# Editing a nanobody against a Bradyrhizobium sensor histidine kinase

The target, a sensor histidine kinase from Bradyrhizobium (possibly a single domain): MLRSRVDWKCWPTVAHASLSFIRIDGVILEVLGMFRDELEKSSISVRAYIDEGLPELRGDRLQLQQVVFNLLRNGIDAMKDVHGRPRRLEISCRADDVEMLTTFRHCGGGSGTNTNDMNRLFDPLFTARDSGMSLGVLISRRIIEAHRGRISAERNEDCDLTIRLALPL

The starting nanobody, numbered sequentially like the target: EVQLVESGGGLVQAGGSLRLFCAASGFTPPTIRAAWLRQAPGKRREWVALIREDGTTQYADSVKDRFTISRDNAKNTVSLQMNSLKPEDTAIYFCARVDDDRRKLWGQGTQVTVSS

Structure prediction before any mutation:
Amino acid sequence: MLRSRVDWKCWPTVAHASLSFIRIDGVILEVLGMFRDELEKSSISVRAYIDEGLPELRGDRLQLQQVVFNLLRNGIDAMKDVHGRPRRLEISCRADDVEMLTTFRHCGGGSGTNTNDMNRLFDPLFTARDSGMSLGVLISRRIIEAHRGRISAERNEDCDLTIRLALPL
Amino acid sequence: EVQLVESGGGLVQAGGSLRLFCAASGFTPPTIRAAWLRQAPGKRREWVALIREDGTTQYADSVKDRFTISRDNAKNTVSLQMNSLKPEDTAIYFCARVDDDRRKLWGQGTQVTVSS
Repeated sequence: MLRSRVDWKCWPTVAHASLSFIRIDGVILEVLGMFRDELEKSSISVRAYIDEGLPELRGDRLQLQQVVFNLLRNGIDAMKDVHGRPRRLEISCRADDVEMLTTFRHCGGGSGTNTNDMNRLFDPLFTARDSGMSLGVLISRRIIEAHRGRISAERNEDCDLTIRLALPL
Repeated sequence: EVQLVESGGGLVQAGGSLRLFCAASGFTPPTIRAAWLRQAPGKRREWVALIREDGTTQYADSVKDRFTISRDNAKNTVSLQMNSLKPEDTAIYFCARVDDDRRKLWGQGTQVTVSS
């Protein structure tokens, strides 16, 4: 059962059936494996900068796997219709302070919008209208916030998209 | 304003022990999560140990079985027991904490130097 954000604040942090210790690097690599054939077929190069020996996260493994899947799906889809530019998916993951910081960056596909405020991609009204972002991005925000984390988006130098996740350790 | 103060650092011979402490300079709500990090000269800051709300702990592989993080809820302090110290443990050690208000607090660090 998915934990709600309201219940999260009211509960002491004790292991529940839905909570476990999660190796996020394992989740990322597992989902990348699911897309291996599609990445190769679409000529998308993958660069992963995942620190060794990362601490485990407390959370729902299936929900976090769904986030990674949704973000990779969206990045791959954004790159499929663009030609004449190299297609690259970059993933980074490191522990900083008391947070796990993960980024998903896709290059060669654009952000799907010309707005400078990329955080509007997580607004249900903006996304539902015609931003090109899937329902999966909205669900991903809900999951990350339920884990007391943050999700944000920004345009990088190549007019591409970077999604950043910060999850408490 | 309120800051974390690390203490207990110093110079020690290889194989020796030190205990670091982390306390606030004034009142803070109880600590819910804490970590120790370290930074050697010319290196990136790296995590060393963490302790979660439920008391579970994790350690970097380089210090596992030698270091122990603990929390004293009555004094609202966090400590790091460091045993079997090696020259590669030489660094400035920082404490990071998240209190019950979800604020992150930082310290200025304490120097640990391990001579061979």

All structures and outcomes here are computed, not measured, and may not reflect real binding.

## CDR1 and CDR2 near the target's C-terminal end

The first variant changes binder Arg33 to Val, and the predicted takeaway is that binding improves. In CDR1, Arg33 packs against target Pro168, whereas Val meets target Val98 and Leu169. A compact, nonpolar side chain plausibly suits this hydrophobic patch better than a long, charged one. Elsewhere, binder Ile32 gains contact with target Arg148, and binder Arg45 forms a salt bridge with target Asp97. This variant becomes the incumbent, the best design so far and the base for further edits.

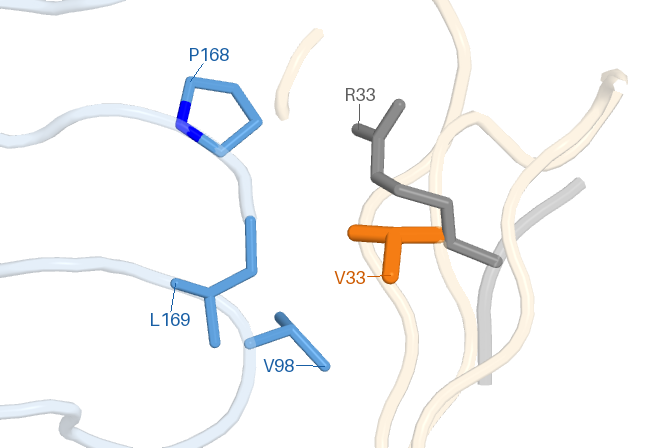
Binder Arg33 to Val beside target Val98, Pro168 and Leu169, with the old side chain gray, the new one orange and target residues blue. Each close-up shows one of several predicted models, with close polar atoms joined by dashes; some don't hold up in repeat predictions, and the text doesn't count them.

Changing binder Arg52 to Tyr and Asp54 to Ser likely disfavors complex formation strongly. In the incumbent's CDR2, Arg52 hydrogen-bonds to the backbone of target Glu56 and Leu169 and lies against Leu169, while Asp54 only grazes target Arg58. The variant cannot be placed reliably on the target. Tyr probably cannot reproduce the arginine's hydrogen bonds, though neither edit is tested alone. Both are dropped.

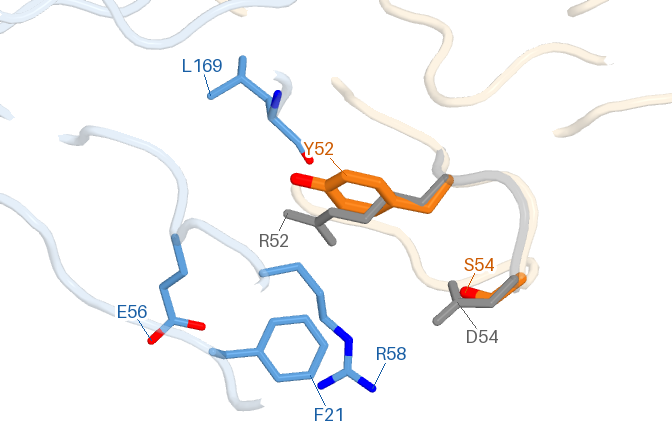
Binder Arg52 to Tyr and Asp54 to Ser, overlaid on the earlier pose with target Phe21, Glu56, Arg58 and Leu169.

For the variant with binder Leu50 to Ile and Arg97 to Lys, the interface is predicted to bind better. Position 50 in CDR2 rests on target Pro55 and Leu169 both before and after, and position 97 in CDR3 still just brushes target Val98. Both edits preserve the side chain's chemical character, and the contacts do not explain the gain. The pair enters the incumbent.

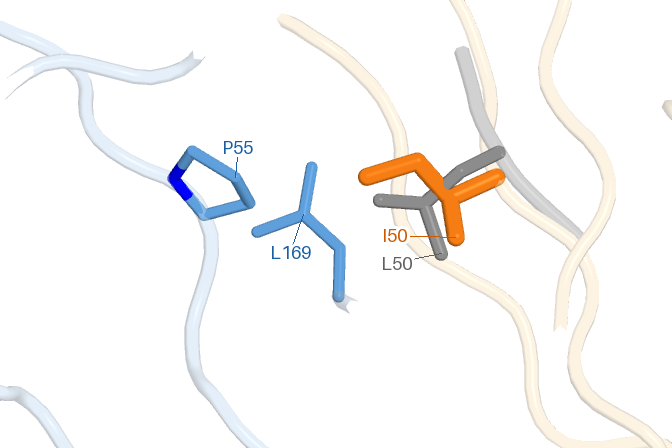
Binder Leu50 to Ile beside target Pro55 and Leu169.

If I had to sum up binder Asp54 to Gln with Val98 to Trp, the prediction would be "much worse." Asp54 forms a salt bridge with target Arg58 in this incumbent, and binder Val98 in CDR3 sits against target Val98. No dependable pose emerges after the edits. Gln gives up the negative charge and Trp adds considerable bulk, so either could be responsible. Neither is kept.

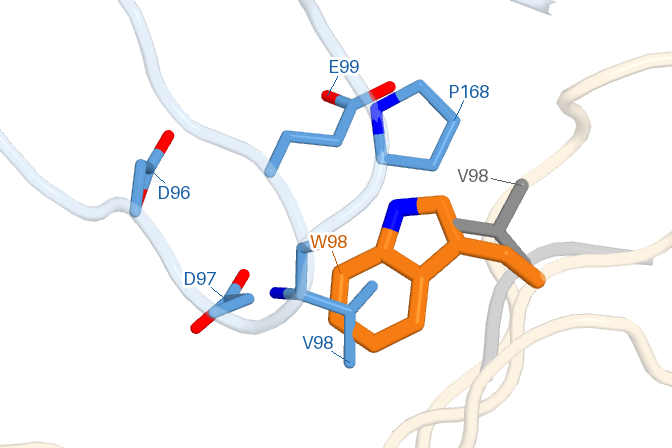
Binder Val98 to Trp, overlaid on the earlier pose with target Asp96, Asp97, Val98, Glu99 and Pro168.

The flag on binder Val33 to Asp is a large predicted affinity loss. Val33 packs against target Leu169, while the Asp variant has no convincing placement. A carboxylate is costly to strip of water, and a leucine side chain offers nothing in return, which may explain the result. Val33 stays.

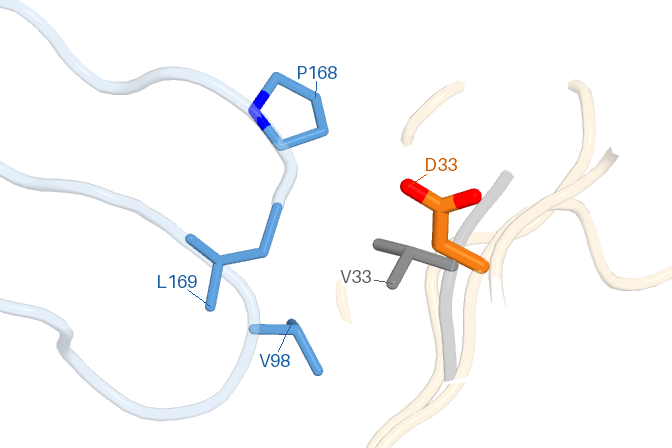
Binder Val33 to Asp, overlaid on the earlier pose with target Val98, Pro168 and Leu169.

## Around target Pro168 and Arg148

If binder Thr56 to Ile and Val98 to Leu are applied, binding is expected to go up. In CDR2, Ile56 keeps the threonine's contact with target Phe21 and adds target Arg58. Binder Leu98 still touches target Val98 and now reaches target Glu99 and Pro168. Binder Ile32 also picks up target Pro168 and binder Val33 meets target Val98, although binder Lys104 loses its salt bridge to target Asp97. Broader nonpolar packing may outweigh that loss, but the credit cannot be divided between the edits. Both join the incumbent.

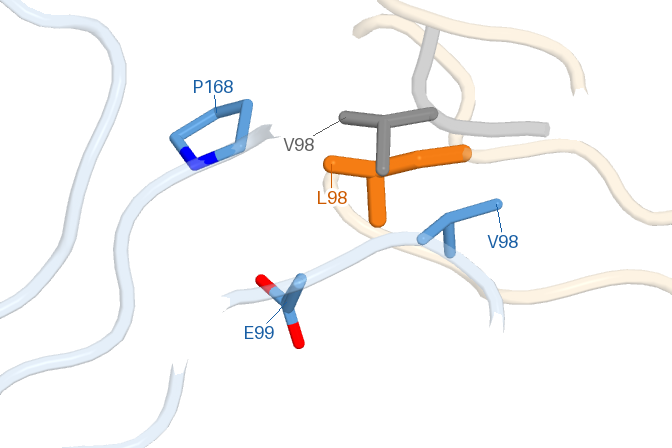
Binder Val98 to Leu beside target Val98, Glu99 and Pro168.

For binder Ala35 to Trp with Arg102 to Tyr, the modelled takeaway is that binding deteriorates sharply. Ala35 in CDR1 lies just within reach of target Asp97 and Val98. Arg102 in CDR3 packs against target Arg148 and hydrogen-bonds to its backbone, despite their like charges. The variant finds no reliable pose. Trp may not fit where Ala sits, though the change at 102 could also contribute. The incumbent stands.

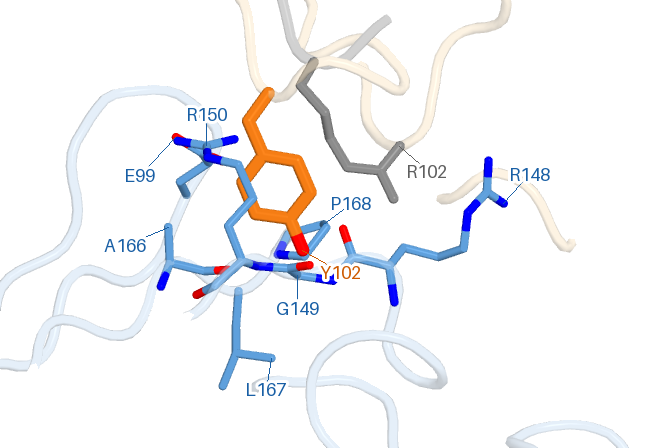
Binder Arg102 to Tyr, overlaid on the earlier pose with target residues including Glu99, Arg148, Arg150 and Pro168.

Changing binder Ile32 to Leu likely disfavors complex formation by a wide margin. Ile32 in CDR1 lies against target Arg148 and Pro168, and with Leu the docking becomes uncertain. These side chains have the same size and differ in where they branch, so the contacts offer little explanation for such a large effect. Ile32 is retained.

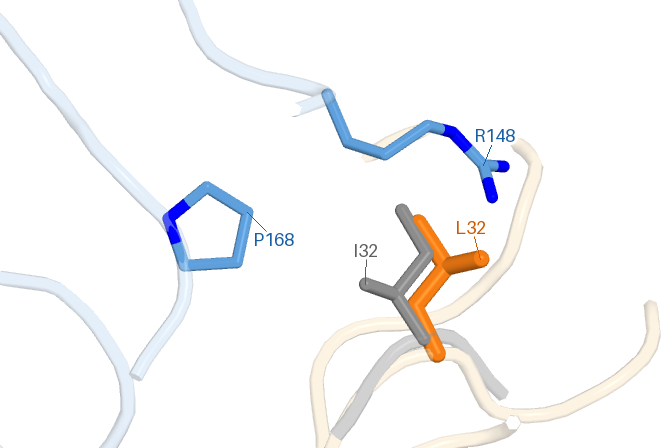
Binder Ile32 to Leu, overlaid on the earlier pose with target Arg148 and Pro168.

## The Phe21 and Glu56 surface and neighboring patches

For the variant with binder Ile56 to Gln and Gln58 to Phe, the interface is predicted to bind far worse. Ile56 covers target Phe21 and Arg58. Binder Gln58, also in CDR2, touches target Phe21 and Glu56 and hydrogen-bonds to the Glu56 backbone. The variant yields no trustworthy complex. A Phe side chain cannot make that bond, and Gln makes position 56 more polar, so both edits are suspects. Both are discarded.

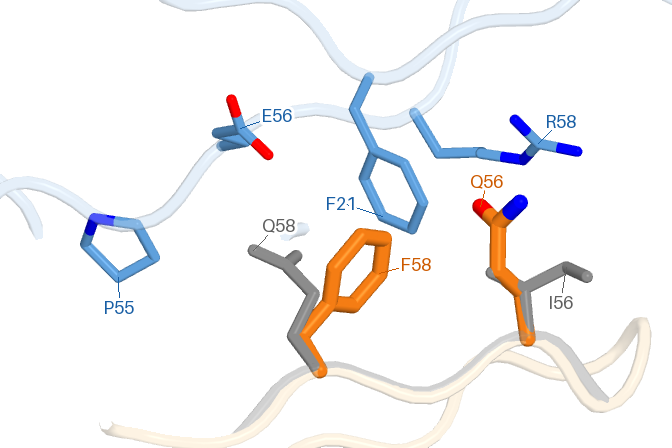
Binder Ile56 to Gln and Gln58 to Phe, overlaid on the earlier pose with target Phe21, Pro55, Glu56 and Arg58.

Summed up briefly, binder Leu98 to Ile with Arg102 to Lys is predicted to be much worse. Leu98 spans target Val98, Glu99 and Pro168, while Arg102 holds the backbone of target Arg148. Although both CDR3 edits are conservative, no clear pose remains. Ile may pack differently, and Lys keeps the charge repulsion while perhaps losing the hydrogen bond. The causes cannot be separated, and the incumbent is unchanged.

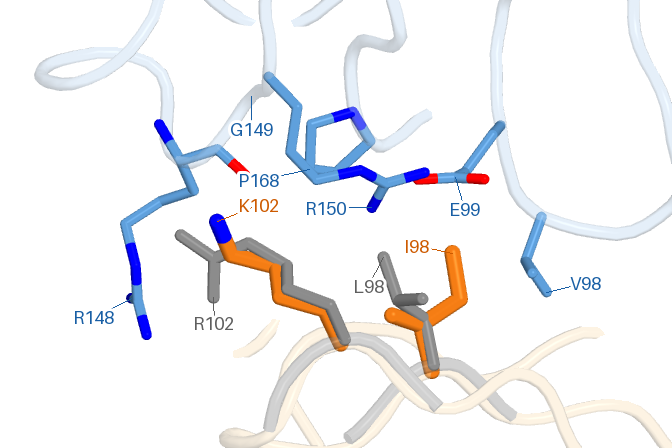
Binder Leu98 to Ile and Arg102 to Lys, overlaid on the earlier pose with target residues including Val98, Glu99, Arg148 and Pro168.

Binder Glu53 to Arg is flagged for a steep loss of predicted affinity. Glu53 in CDR2 forms a salt bridge with target Arg148, and the variant has no credible placement. Reversing the charge presumably turns attraction into repulsion. Because this edit stands alone, the loss can be assigned to position 53, which keeps its Glu.

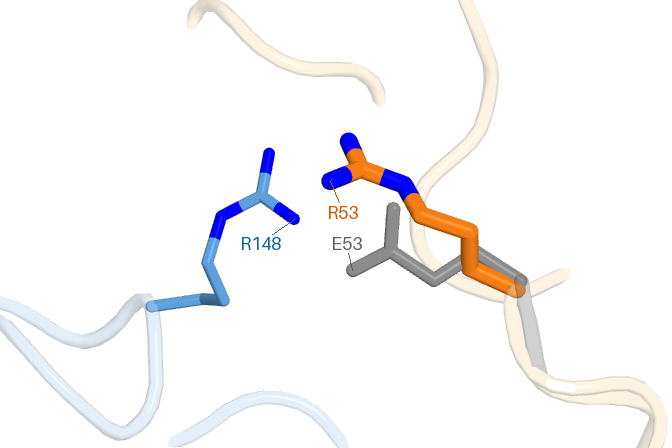
Binder Glu53 to Arg, overlaid on the earlier pose with target Arg148.

If binder Val33 to Tyr is applied, modelled binding goes down sharply. Val33 nestles against target Val98 in this incumbent, whereas the Tyr variant cannot be docked with confidence. Arg, Asp and Tyr all fare worse than Val here, which suggests that the site favors a side chain that is both small and nonpolar. Val33 remains.

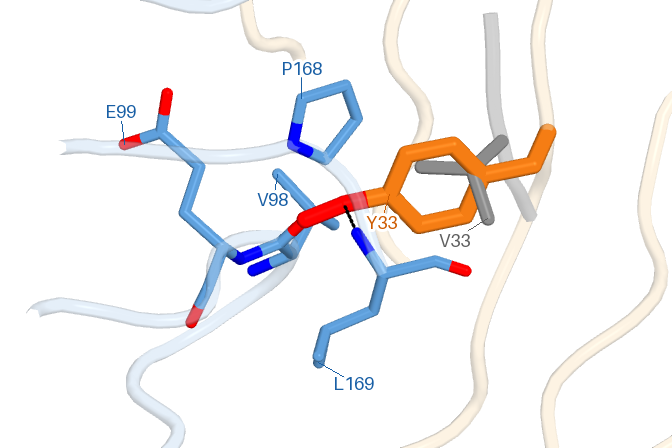
Binder Val33 to Tyr beside target Val98, Glu99, Pro168 and Leu169.

The computed takeaway for binder Ile56 to Asp with Gln58 to Asp is that binding deteriorates greatly. The incumbent's residues both touch target Phe21, and Gln58 bonds to the backbone of target Glu56. The variant has no well-defined pose. Placing carboxylates beside an aromatic ring and an acidic residue is plausibly unfavorable, even with target Arg58 nearby. Neither edit is carried forward.

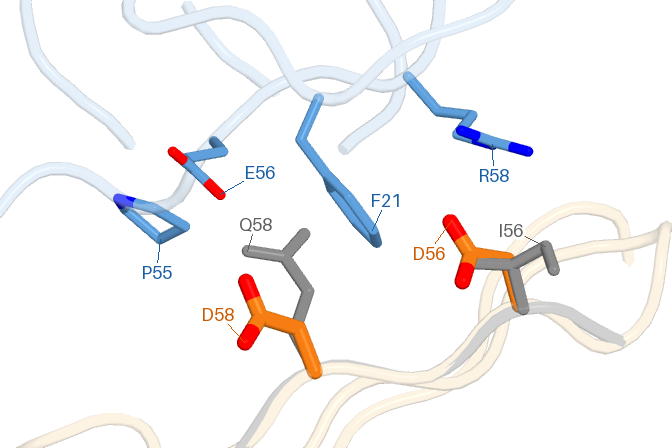
Binder Ile56 to Asp and Gln58 to Asp, overlaid on the earlier pose with target Phe21, Pro55, Glu56 and Arg58.

On its own, binder Gln58 to Glu likely weighs heavily against complex formation. The variant loses the reliable pose in which Gln58 meets target Phe21 and Glu56. Glu has nearly the same shape, but lacks the amide's hydrogen-bond donor and brings negative charge close to target Glu56. The Phe and Asp tried here also lack that donor, so the backbone hydrogen bond is a reasonable common explanation. Gln58 stays.

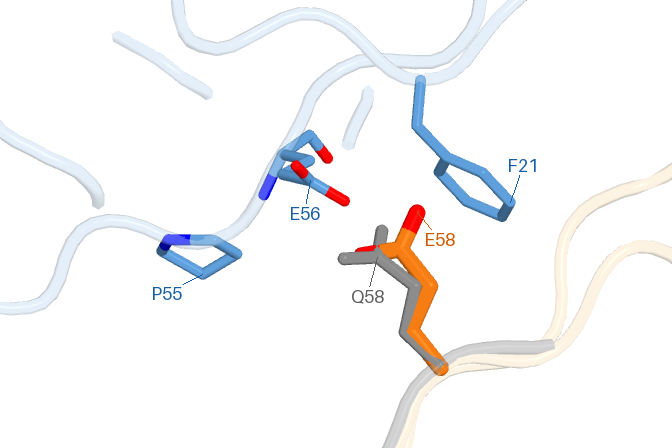
Binder Gln58 to Glu, overlaid on the earlier pose with target Phe21, Pro55 and Glu56.

## The Arg148 loop and the nonpolar contacts

For the variant with binder Ile56 to Ala and Arg102 to Gly, the interface is expected to bind better. Ala56 still touches target Phe21 but no longer reaches target Arg58. Gly102 makes no lasting contact, giving up the arginine's packing and hydrogen bond with target Arg148, and binder Leu98 loses touch with target Glu99. Relief of the repulsion between arginines may outweigh these losses, although Ala56 could contribute too. Evidently the hydrogen bond from 102 is dispensable here. This variant becomes the incumbent.

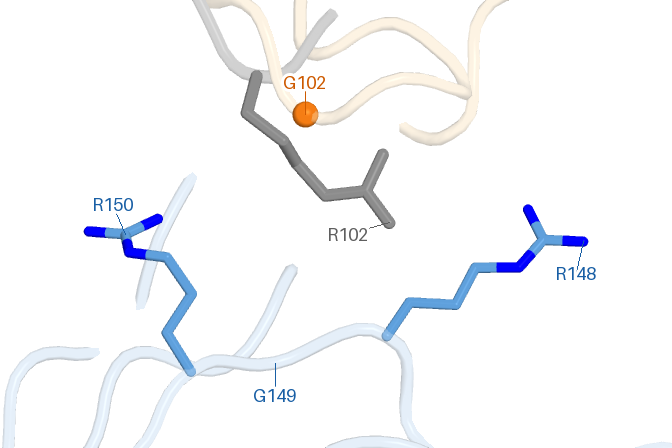
Binder Arg102 to Gly beside target Arg148, Gly149 and Arg150.

In a word, binder Ile32 to Leu on this incumbent is predicted to be neutral. Ile32 touches target Arg148, and Leu keeps that contact while adding target Pro168. The same edit fared far worse before Ala56 and Gly102 arrived, so its effect appears to depend on the surrounding sequence, in a way the contacts do not explain. With no clear gain, Ile32 is kept.

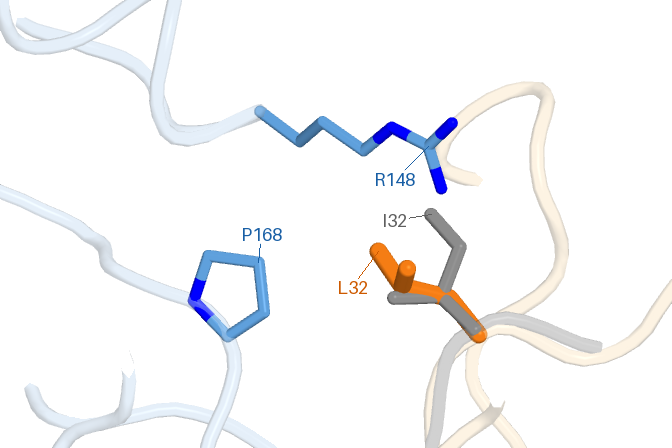
Binder Ile32 to Leu beside target Arg148 and Pro168.

The flag on binder Ile50 to Leu with Leu98 to Ala is a major predicted affinity loss. Ile50 rests on target Pro55 and Leu169, and Leu98 on target Val98 and Pro168. The variant has no secure pose. Earlier designs accommodate Leu50, so suspicion falls on the packing lost with Ala98, though this pair cannot prove it. Both edits are dropped.

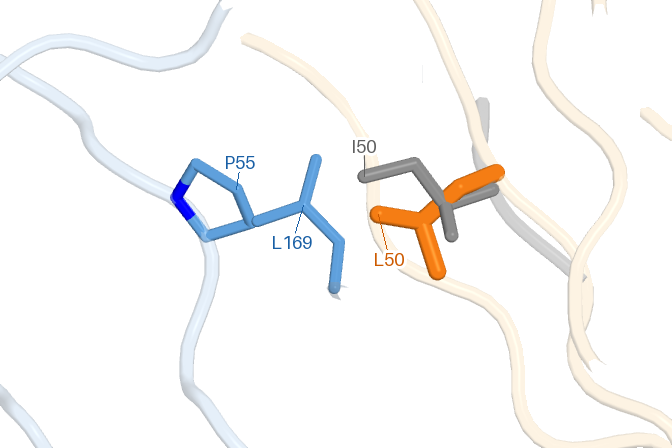
Binder Ile50 to Leu beside target Pro55 and Leu169.

## The whole interface

The best design overall carries Arg33 to Val, Leu50 to Ile, Thr56 to Ala, Arg97 to Lys, Val98 to Leu and Arg102 to Gly. It is predicted to bind far better than the starting nanobody, with moderate confidence in the modelled interface.

Its sequence is: EVQLVESGGGLVQAGGSLRLFCAASGFTPPTIVAAWLRQAPGKRREWVAIIREDGATQYADSVKDRFTISRDNAKNTVSLQMNSLKPEDTAIYFCAKLDDDGRKLWGQGTQVTVSS

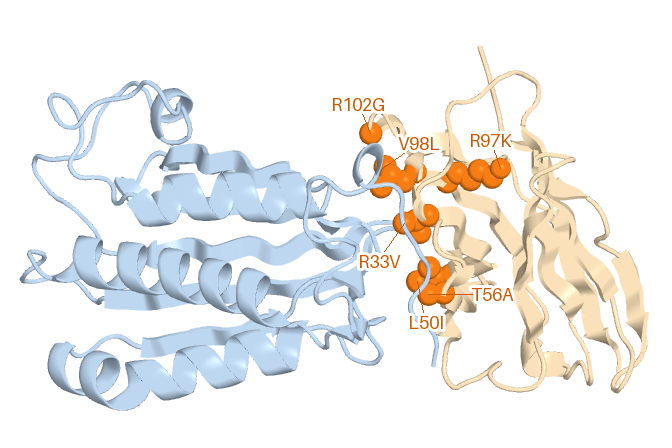
The whole final complex, with the target pale blue, the binder pale orange and side chains that differ from the start as orange spheres.

The predictions favor nonpolar packing over target Pro55, Val98, Pro168 and Leu169, supplied by binder Val33, Ile50 and Leu98. The evidence is clearest for a small hydrophobic residue at 33, since 50 and 98 change only in paired edits. Against target Phe21, Ala is enough at binder position 56.

Around that patch, they favor binder Gln58 and Arg52 for hydrogen bonds to the target backbone, and complementary charges: binder Glu53 and Asp100 facing target Arg148, and binder Asp54 facing target Arg58. Single edits support Glu53 and Gln58 most directly. Binder Arg44, Arg45 and Lys104 pair with target Asp51, Asp97 and Glu99 respectively, and framework Trp47 holds target Gly53 and Pro55, but none of these is tested by an edit.

The predictions argue against charge or aromatic bulk at binder position 33, losing the amide at 58, and positive charge facing target Arg148 from 53 and possibly 102. More tentatively, they disfavor Trp at 35 or 98, Ala at 98, and Gln or Asp at 56.